# Designing an antibody against a Ruegeria atlantica DUF1508 protein

The target is a DUF1508 domain-containing protein from Ruegeria atlantica, possibly just one domain of it.

Target sequence: MDIPSFVSSDLSQSVSVDGSGFEICIHRTSGQEYWTLEVINYKGKSFVWDDPFGTEKAALNAALVAFEKLGAAGFI

The site spans a set of β-strands, their connecting loops and the N-terminal segment. The binder is an antibody Fv.

Starting design: VH: DVQLQESGPGLVKPSQSLSLTCTVTGYSITLLSLWNWIRQFPGNELEWMGYIFLEGETAYNPSLKSRISITRDTSKNQFFLQLNPVTTEDTATYYCARLGPHYGILNYWGQGTLVTVSA VL: DIKMTQSPSLMSASPGEKVTMTCSASSSISKFYWYQQKPRSSPKPWIYLASNLMSGVPARFSGSGSGTSYSLTISSMEAEDAATYYCQQSEQLPLTFGAGTKLEIK

The predicted pose of the binder on its target:
Amino acid sequence: MDIPSFVSSDLSQSVSVDGSGFEICIHRTSGQEYWTLEVINYKGKSFVWDDPFGTEKAALNAALVAFEKLGAAGFI
Amino acid sequence: DVQLQESGPGLVKPSQSLSLTCTVTGYSITLLSLWNWIRQFPGNELEWMGYIFLEGETAYNPSLKSRISITRDTSKNQFFLQLNPVTTEDTATYYCARLGPHYGILNYWGQGTLVTVSA
Amino acid sequence: DIKMTQSPSLMSASPGEKVTMTCSASSSISKFYWYQQKPRSSPKPWIYLASNLMSGVPARFSGSGSGTSYSLTISSMEAEDAATYYCQQSEQLPLTFGAGTKLEIK
């Protein structure tokens, strides 16, 4: 019996915001059409969007908009 | 900020049912992760018990087979463990833990709750 | 079930010593992980996919191995590294852990 497979989007990336590093993580399961967005800060804390996204581009844009609005301070 | 917290009775009698709750904050349990129950025996051995995933799909350790049930309440963002019946050999610290897609590791654990099974 | 066997079960090291502990799997795997646990605390994720350090793990730690044979190395022991280390596989269900290596500071 195999555990579920996760598919990482090619849009998943590391970014620097206000001098701090963050991971933008965009994943789905292989049998699923929608994407989950999670931002992981430099201490390993996860910040997750409650609703999935229909496209990986929409997920990335949501992360970038949040960084623009809140800065690194919004993800501590 | 993802946090998990176990709750439930710390003392259960043999032949009865063990019921625990994991309360999750900072992450919807319907999103992409495996929501696990893991226990640690006196003597420190770790045993994976099972998980609940995505649309409510479950997988269980065959060693626990017909005794285990993992369920959830998505409106409260909680998932539950039932183990029935229990014996003194089920005395352990019980953890809930998230297996996330990015690292593939059990990256968030609750603090653990000791359950003693004693007459 | 894939059995994970850790060695040694107990070891001690003085500050500055190199520490190596091992974990073997009863069949070939690729999804291999290490956790650190201190008394009265839950296990902490430490190394993912055999060789990648989790955020906040000191650079003196490293992981290596493939297939059935894996190791965790501390290049120079520090007092804070005293803990029990568990290996774990996610290749197949049930997920299984090693029995742990307890590392003490001399």

All structures and binding changes here are computed predictions, not observations. Numbering is sequential along each chain. Residues marked heavy or light are the antibody's; the others are the target's. Each candidate builds on the current lead, the best design so far.

## Heavy leucine 32 to glycine and leucine 34 to isoleucine

Heavy Leu32 rests on the target's Phe6, His27, Arg28, Thr29 and Thr36, and heavy Leu34 on Pro4 and Phe6. Benchmarked against the starting design, this candidate ranks far lower for predicted binding. No reliable complex emerges. Glycine plausibly leaves a cavity, though isoleucine may share the blame.

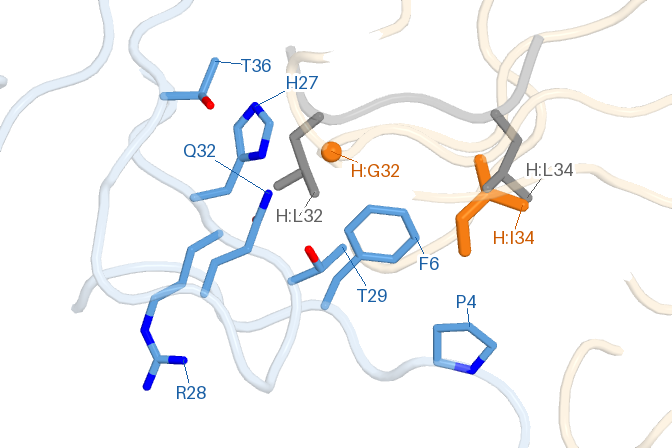
Heavy leucine 32 to glycine and leucine 34 to isoleucine near Pro4, Phe6 and His27, with old side chains gray, new ones orange and target residues blue. These views use one predicted model apiece and draw its polar contacts as dashes; the text follows the consensus of the predictions, so the two can differ.

## Heavy tyrosine 27 to glutamine

Heavy Tyr27, in CDR-H1, lies against Val48. The thing to know about this substitution is that it strengthens the predicted interaction, making it the current lead. Glutamine touches the same valine, so contacts do not explain the gain; a slim, polar side chain may simply fit better.

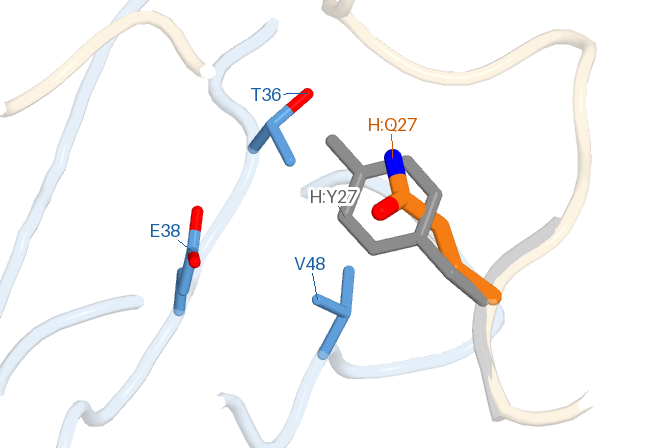
Heavy tyrosine 27 to glutamine beside Thr36, Glu38 and Val48.

## Heavy glutamine 27 to tryptophan and tyrosine 51 to valine

Heavy Gln27 contacts Val48, and heavy Tyr51, in CDR-H2, contacts Pro4. For predicted binding, the pair is very harmful. The model finds no dependable arrangement. Tryptophan may be too bulky, or valine too short to replace the ring against proline.

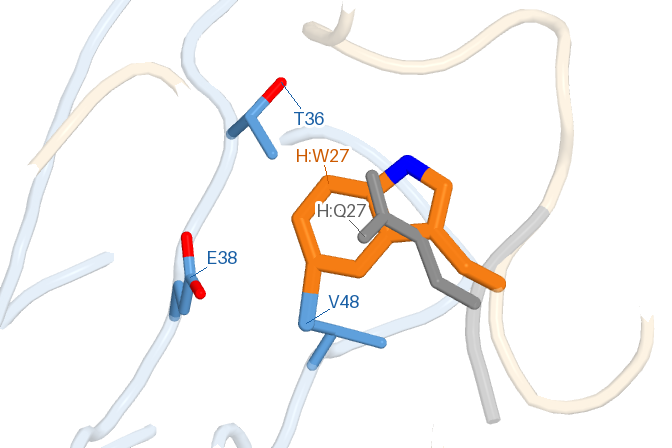
Heavy glutamine 27 to tryptophan beside Thr36, Glu38 and Val48.

## Heavy leucine 99 to tyrosine and tyrosine 108 to lysine

In CDR-H3, heavy Leu99 grazes Phe6, while heavy Tyr108 leans on Ser46 and hydrogen-bonds to the backbone of Gly44 and Ser46. This candidate ranks far above the current lead for predicted binding and replaces it.

Heavy Tyr99 reaches Ile3 and Phe6, and heavy Lys108 hydrogen-bonds to the Gly44 backbone and to Ser46. Light Leu95 gains Ile3, while heavy Tyr103 loses Ile40. Fuller hydrophobic coverage and a flexible hydrogen-bond donor could both help.

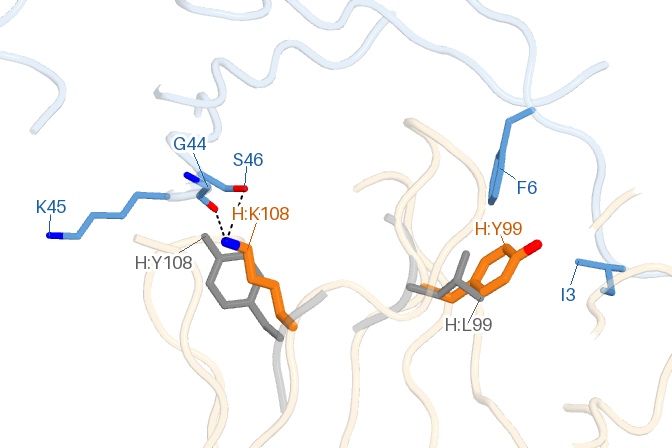
Heavy leucine 99 to tyrosine and tyrosine 108 to lysine with Ile3, Phe6, Gly44 and Ser46.

## Heavy phenylalanine 53 to tryptophan and tyrosine 99 to glycine

Heavy Phe53 covers Pro4 and Phe6; heavy Tyr99 covers Ile3 and Phe6. Together, these substitutions greatly weaken the modelled interaction. Placement on the target becomes uncertain, perhaps because one ring disappears from this greasy patch while the other grows too large.

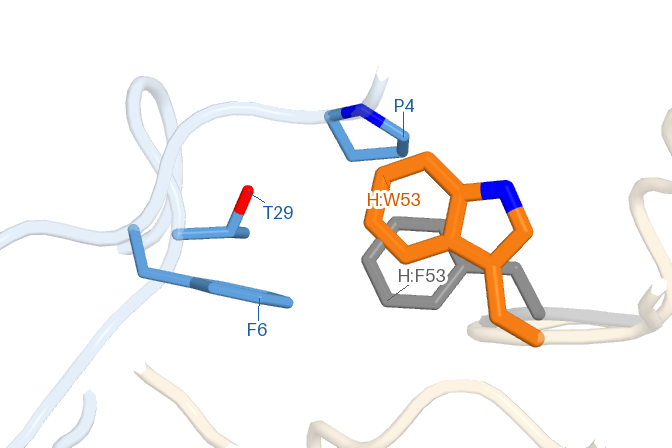
Heavy phenylalanine 53 to tryptophan, overlaid on the earlier pose near Pro4, Phe6 and Thr29.

## Heavy glycine 100 to aspartate

Heavy Gly100 only brushes Phe6. For predicted binding, aspartate is severely harmful. No credible complex forms in the model. There may be no room for a side chain, or the loop may need glycine's backbone freedom.

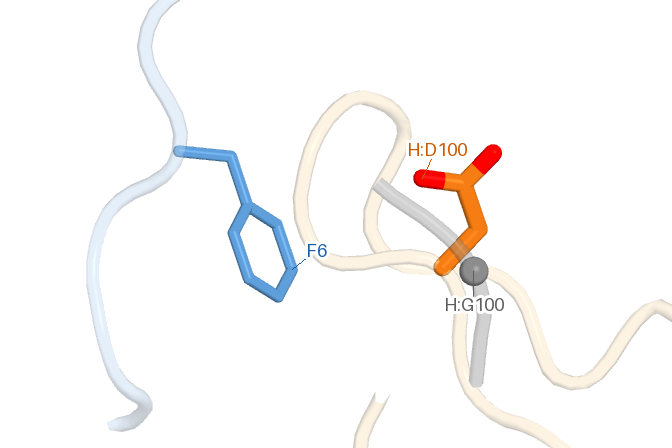
Heavy glycine 100 to aspartate, overlaid on the earlier pose near Phe6.

## Heavy leucine 31 to valine and histidine 102 to tyrosine

Heavy Leu31 touches Asp50, and heavy His102 sits on Cys25, His27 and Ile40. Against the current lead, this candidate ranks lower for predicted binding. Valine adds Thr36 and tyrosine adds Glu38, but heavy Lys108 loses its Ser46 hydrogen bond. The larger ring may nudge CDR-H3 out of place.

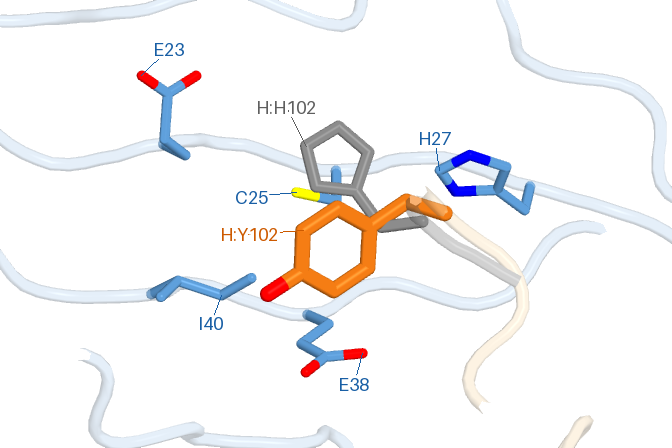
Heavy histidine 102 to tyrosine among Cys25, His27, Glu38 and Ile40.

## Heavy glutamine 27 to tyrosine and lysine 108 to tyrosine

Heavy Gln27 meets Val48, and heavy Lys108 bonds to Gly44 and Ser46. Restoring both tyrosines sharply weakens the predicted interaction. Heavy Tyr108 still hydrogen-bonds there, but heavy Asp1 and Val2 lose their bonds to the Ser46 backbone. The rings may jointly disturb the heavy chain's N-terminus.

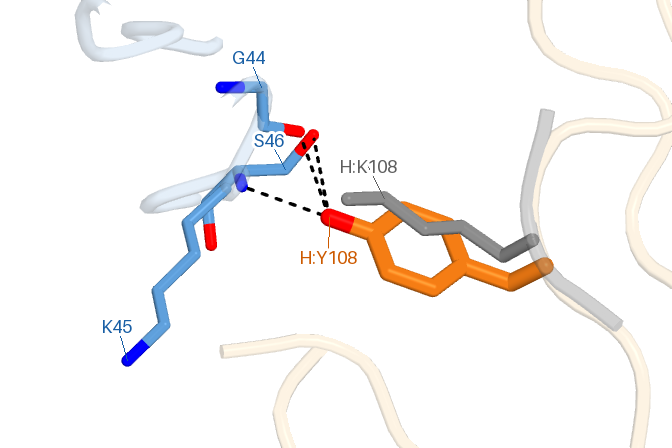
Heavy lysine 108 to tyrosine beside Gly44, Lys45 and Ser46.

## Heavy glutamine 27 to isoleucine and leucine 34 to phenylalanine

Heavy Gln27 contacts Val48, and heavy Leu34 now contacts Pro4. For computed binding, the combination is very damaging. Isoleucine keeps Val48 and phenylalanine spreads over Ile3, Pro4 and Phe6. However, heavy Tyr51 loses Pro4, heavy His102 loses His27, and heavy Lys108 loses its Ser46 bond, suggesting that added bulk displaces useful contacts.

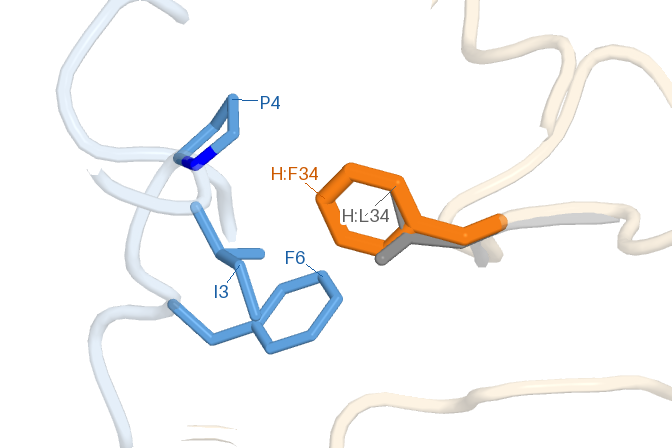
Heavy leucine 34 to phenylalanine against Ile3, Pro4 and Phe6.

## Light serine 55 to arginine

Light Ser55, in CDR-L2, hydrogen-bonds to the Tyr42 backbone. This candidate ranks about level with the current lead for predicted binding and is not kept. Arginine trades that bond for contact with Tyr42 and a salt bridge to Glu23, apparently an even exchange.

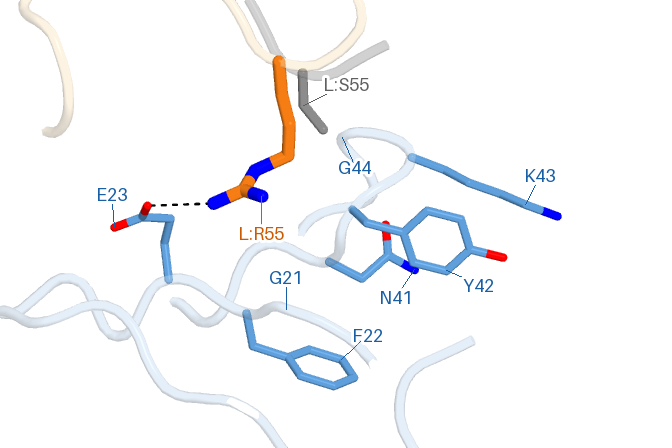
Light serine 55 to arginine near Glu23 and Tyr42.

## Light phenylalanine 32 to leucine

Light Phe32, in CDR-L1, has no lasting target contact. The substitution leaves the predicted interaction essentially alone, and the current lead stays. Leucine also makes no stable contact, which probably explains the indifference.

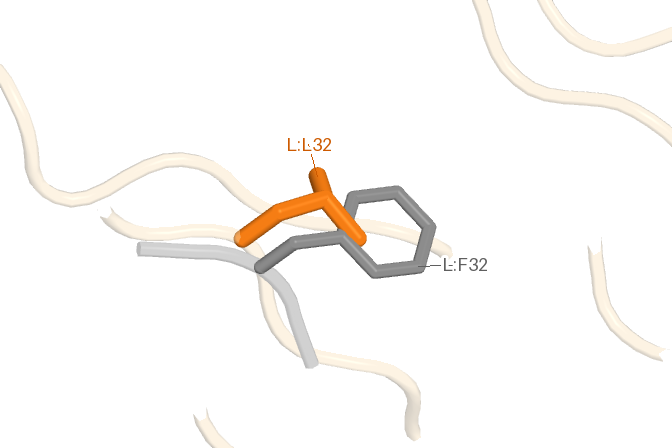
Light phenylalanine 32 to leucine, with no target residue close enough to draw.

## Heavy glycine 100 to leucine and tyrosine 103 to aspartate

Heavy Gly100 skims Phe6, and heavy Tyr103 skims Glu23. For predicted binding, this pair is strongly detrimental. The model cannot place it confidently. Heavy position 100 again seems to resist a side chain, and aspartate may also repel Glu23 and Glu38.

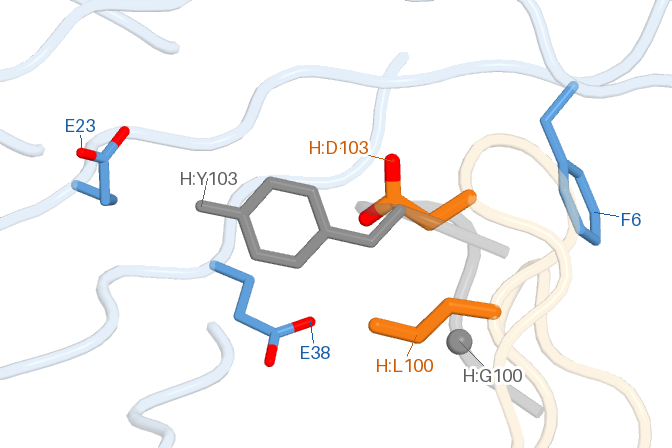
Heavy glycine 100 to leucine and tyrosine 103 to aspartate, overlaid on the earlier pose near Phe6, Glu23 and Glu38.

## Heavy phenylalanine 53 to leucine and leucine 54 to valine

Heavy Phe53 lies on Pro4 and Phe6, and heavy Leu54 on Thr29. Benchmarked against the current lead, this candidate ranks lower for predicted binding. Heavy Leu53 hardly reaches Pro4, heavy Val54 loses steady contact, and heavy Tyr51 leaves Pro4. A new bond from heavy Glu55 to the target's Gln32 apparently cannot offset the thinner packing.

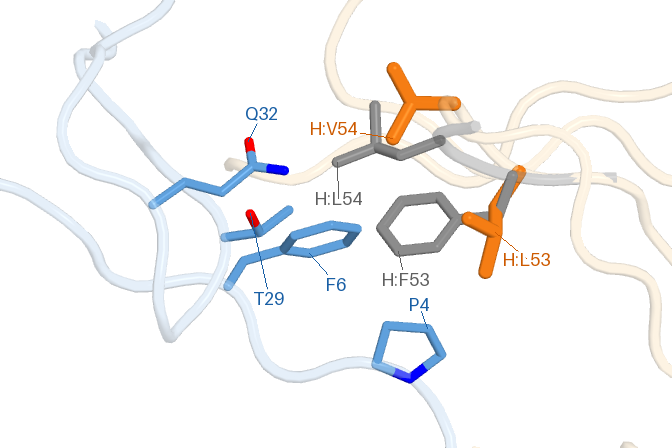
Heavy phenylalanine 53 to leucine and leucine 54 to valine near Pro4, Phe6, Thr29 and Gln32.

## Heavy leucine 31 to glycine and lysine 108 to tyrosine

Heavy Leu31 rests on Asp50, and heavy Lys108 bonds to Gly44 and Ser46. The pair weakens the modelled interaction. Glycine gives up Asp50, although heavy Ser28 gains a backbone bond there. With heavy Tyr108 present, heavy Asp1 again loses its bond to Ser46. Either loss could matter.

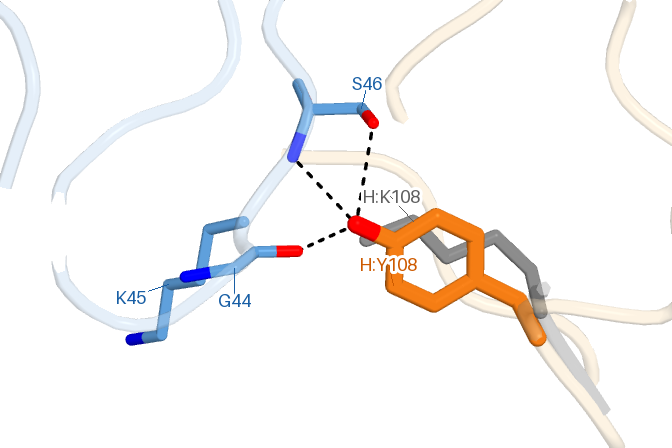
Heavy lysine 108 to tyrosine alongside Gly44, Lys45 and Ser46.

## Heavy glutamine 27 to tyrosine and histidine 102 to tyrosine

Heavy Gln27 touches Val48; heavy His102 touches Cys25, His27 and Ile40. For predicted binding, the substitutions are highly unfavorable. Heavy Tyr102 adds a hydrogen bond to Glu23, but heavy Val2 loses Ser46 and heavy Leu32 loses Thr36. Both candidates that restore heavy Tyr27 detach heavy Val2, which points to that ring as a contributor.

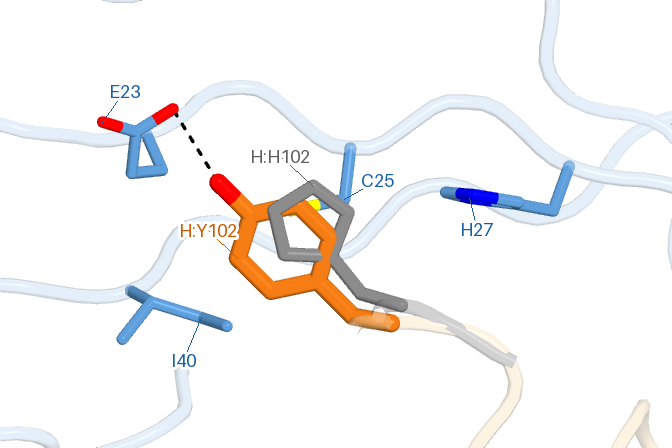
Heavy histidine 102 to tyrosine among Glu23, Cys25, His27 and Ile40.

## Heavy glycine 26 to aspartate and proline 101 to threonine

Heavy Gly26 grazes Val48, and heavy Pro101 sits against Phe6 and His27. This candidate ranks below the current lead for predicted binding. Both positions keep their contacts, but heavy Lys108 loses its Ser46 bond. Replacing glycine or proline may alter loop shape.

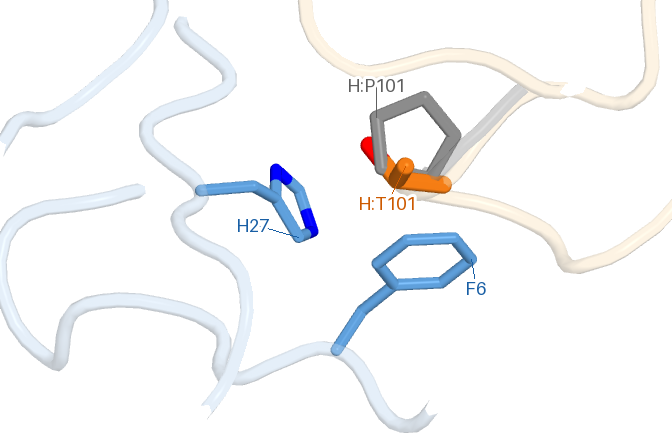
Heavy proline 101 to threonine against Phe6 and His27.

## Heavy leucine 32 to glutamine and histidine 102 to valine

Heavy Leu32 contacts Phe6, His27, Arg28, Thr29 and Thr36, and heavy His102 contacts Cys25, His27 and Ile40. Together, the substitutions strengthen the predicted interaction, and this candidate becomes the current lead.

Heavy Gln32 leaves Phe6 and His27, hydrogen-bonding instead to Thr29 and to the backbone of Thr29 and Tyr34. Heavy Val102 keeps histidine's contacts and adds Glu38. The amide probably satisfies polar groups that leucine cannot, and compact valine may fit the strand surface better, but neither is tested alone.

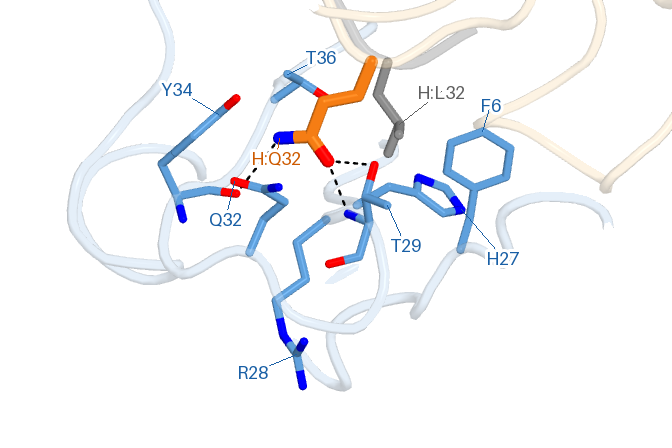
Heavy leucine 32 to glutamine among Arg28, Thr29, Tyr34 and Thr36.

## The resulting design

The best design carries heavy Gln27, Gln32, Tyr99, Val102 and Lys108. Its predicted binding ranks far above the start, with a confidently modelled interface.

Final design: VH: DVQLQESGPGLVKPSQSLSLTCTVTGQSITLQSLWNWIRQFPGNELEWMGYIFLEGETAYNPSLKSRISITRDTSKNQFFLQLNPVTTEDTATYYCARYGPVYGILNKWGQGTLVTVSA VL: DIKMTQSPSLMSASPGEKVTMTCSASSSISKFYWYQQKPRSSPKPWIYLASNLMSGVPARFSGSGSGTSYSLTISSMEAEDAATYYCQQSEQLPLTFGAGTKLEIK

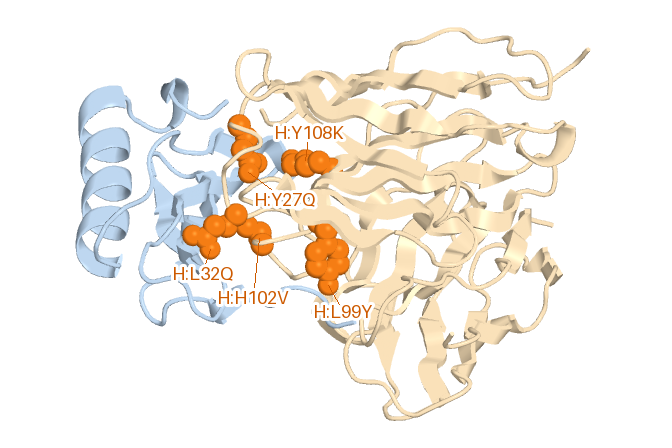
The final complex, with the target pale blue, the antibody pale orange and changed side chains as orange spheres.

## What the target wants

The predictions favor hydrophobic cover over Ile3, Pro4 and Phe6, supplied by rings at heavy 51, 53 and 99 and leucines at heavy 34 and light 93 and 95. On the strands, they favor heavy Pro101 and a compact heavy Val102, with heavy Arg98 pairing with Glu38 as it does from the start.

Around that core, they favor flexible polar side chains: heavy Gln32 bonding to Thr29 and Tyr34, heavy Gln27 beside Val48, and heavy Lys108 at Gly44 and Ser46, next to the heavy N-terminus.

They disfavor replacing heavy Gly100 or restoring heavy Tyr27. With less certainty, since these substitutions come paired, they also disfavor tyrosine at heavy 102 or 108, a ring at heavy 34, and trimming heavy 31, 32, 53 or 99. Extra contacts tend not to pay when they dislodge existing ones.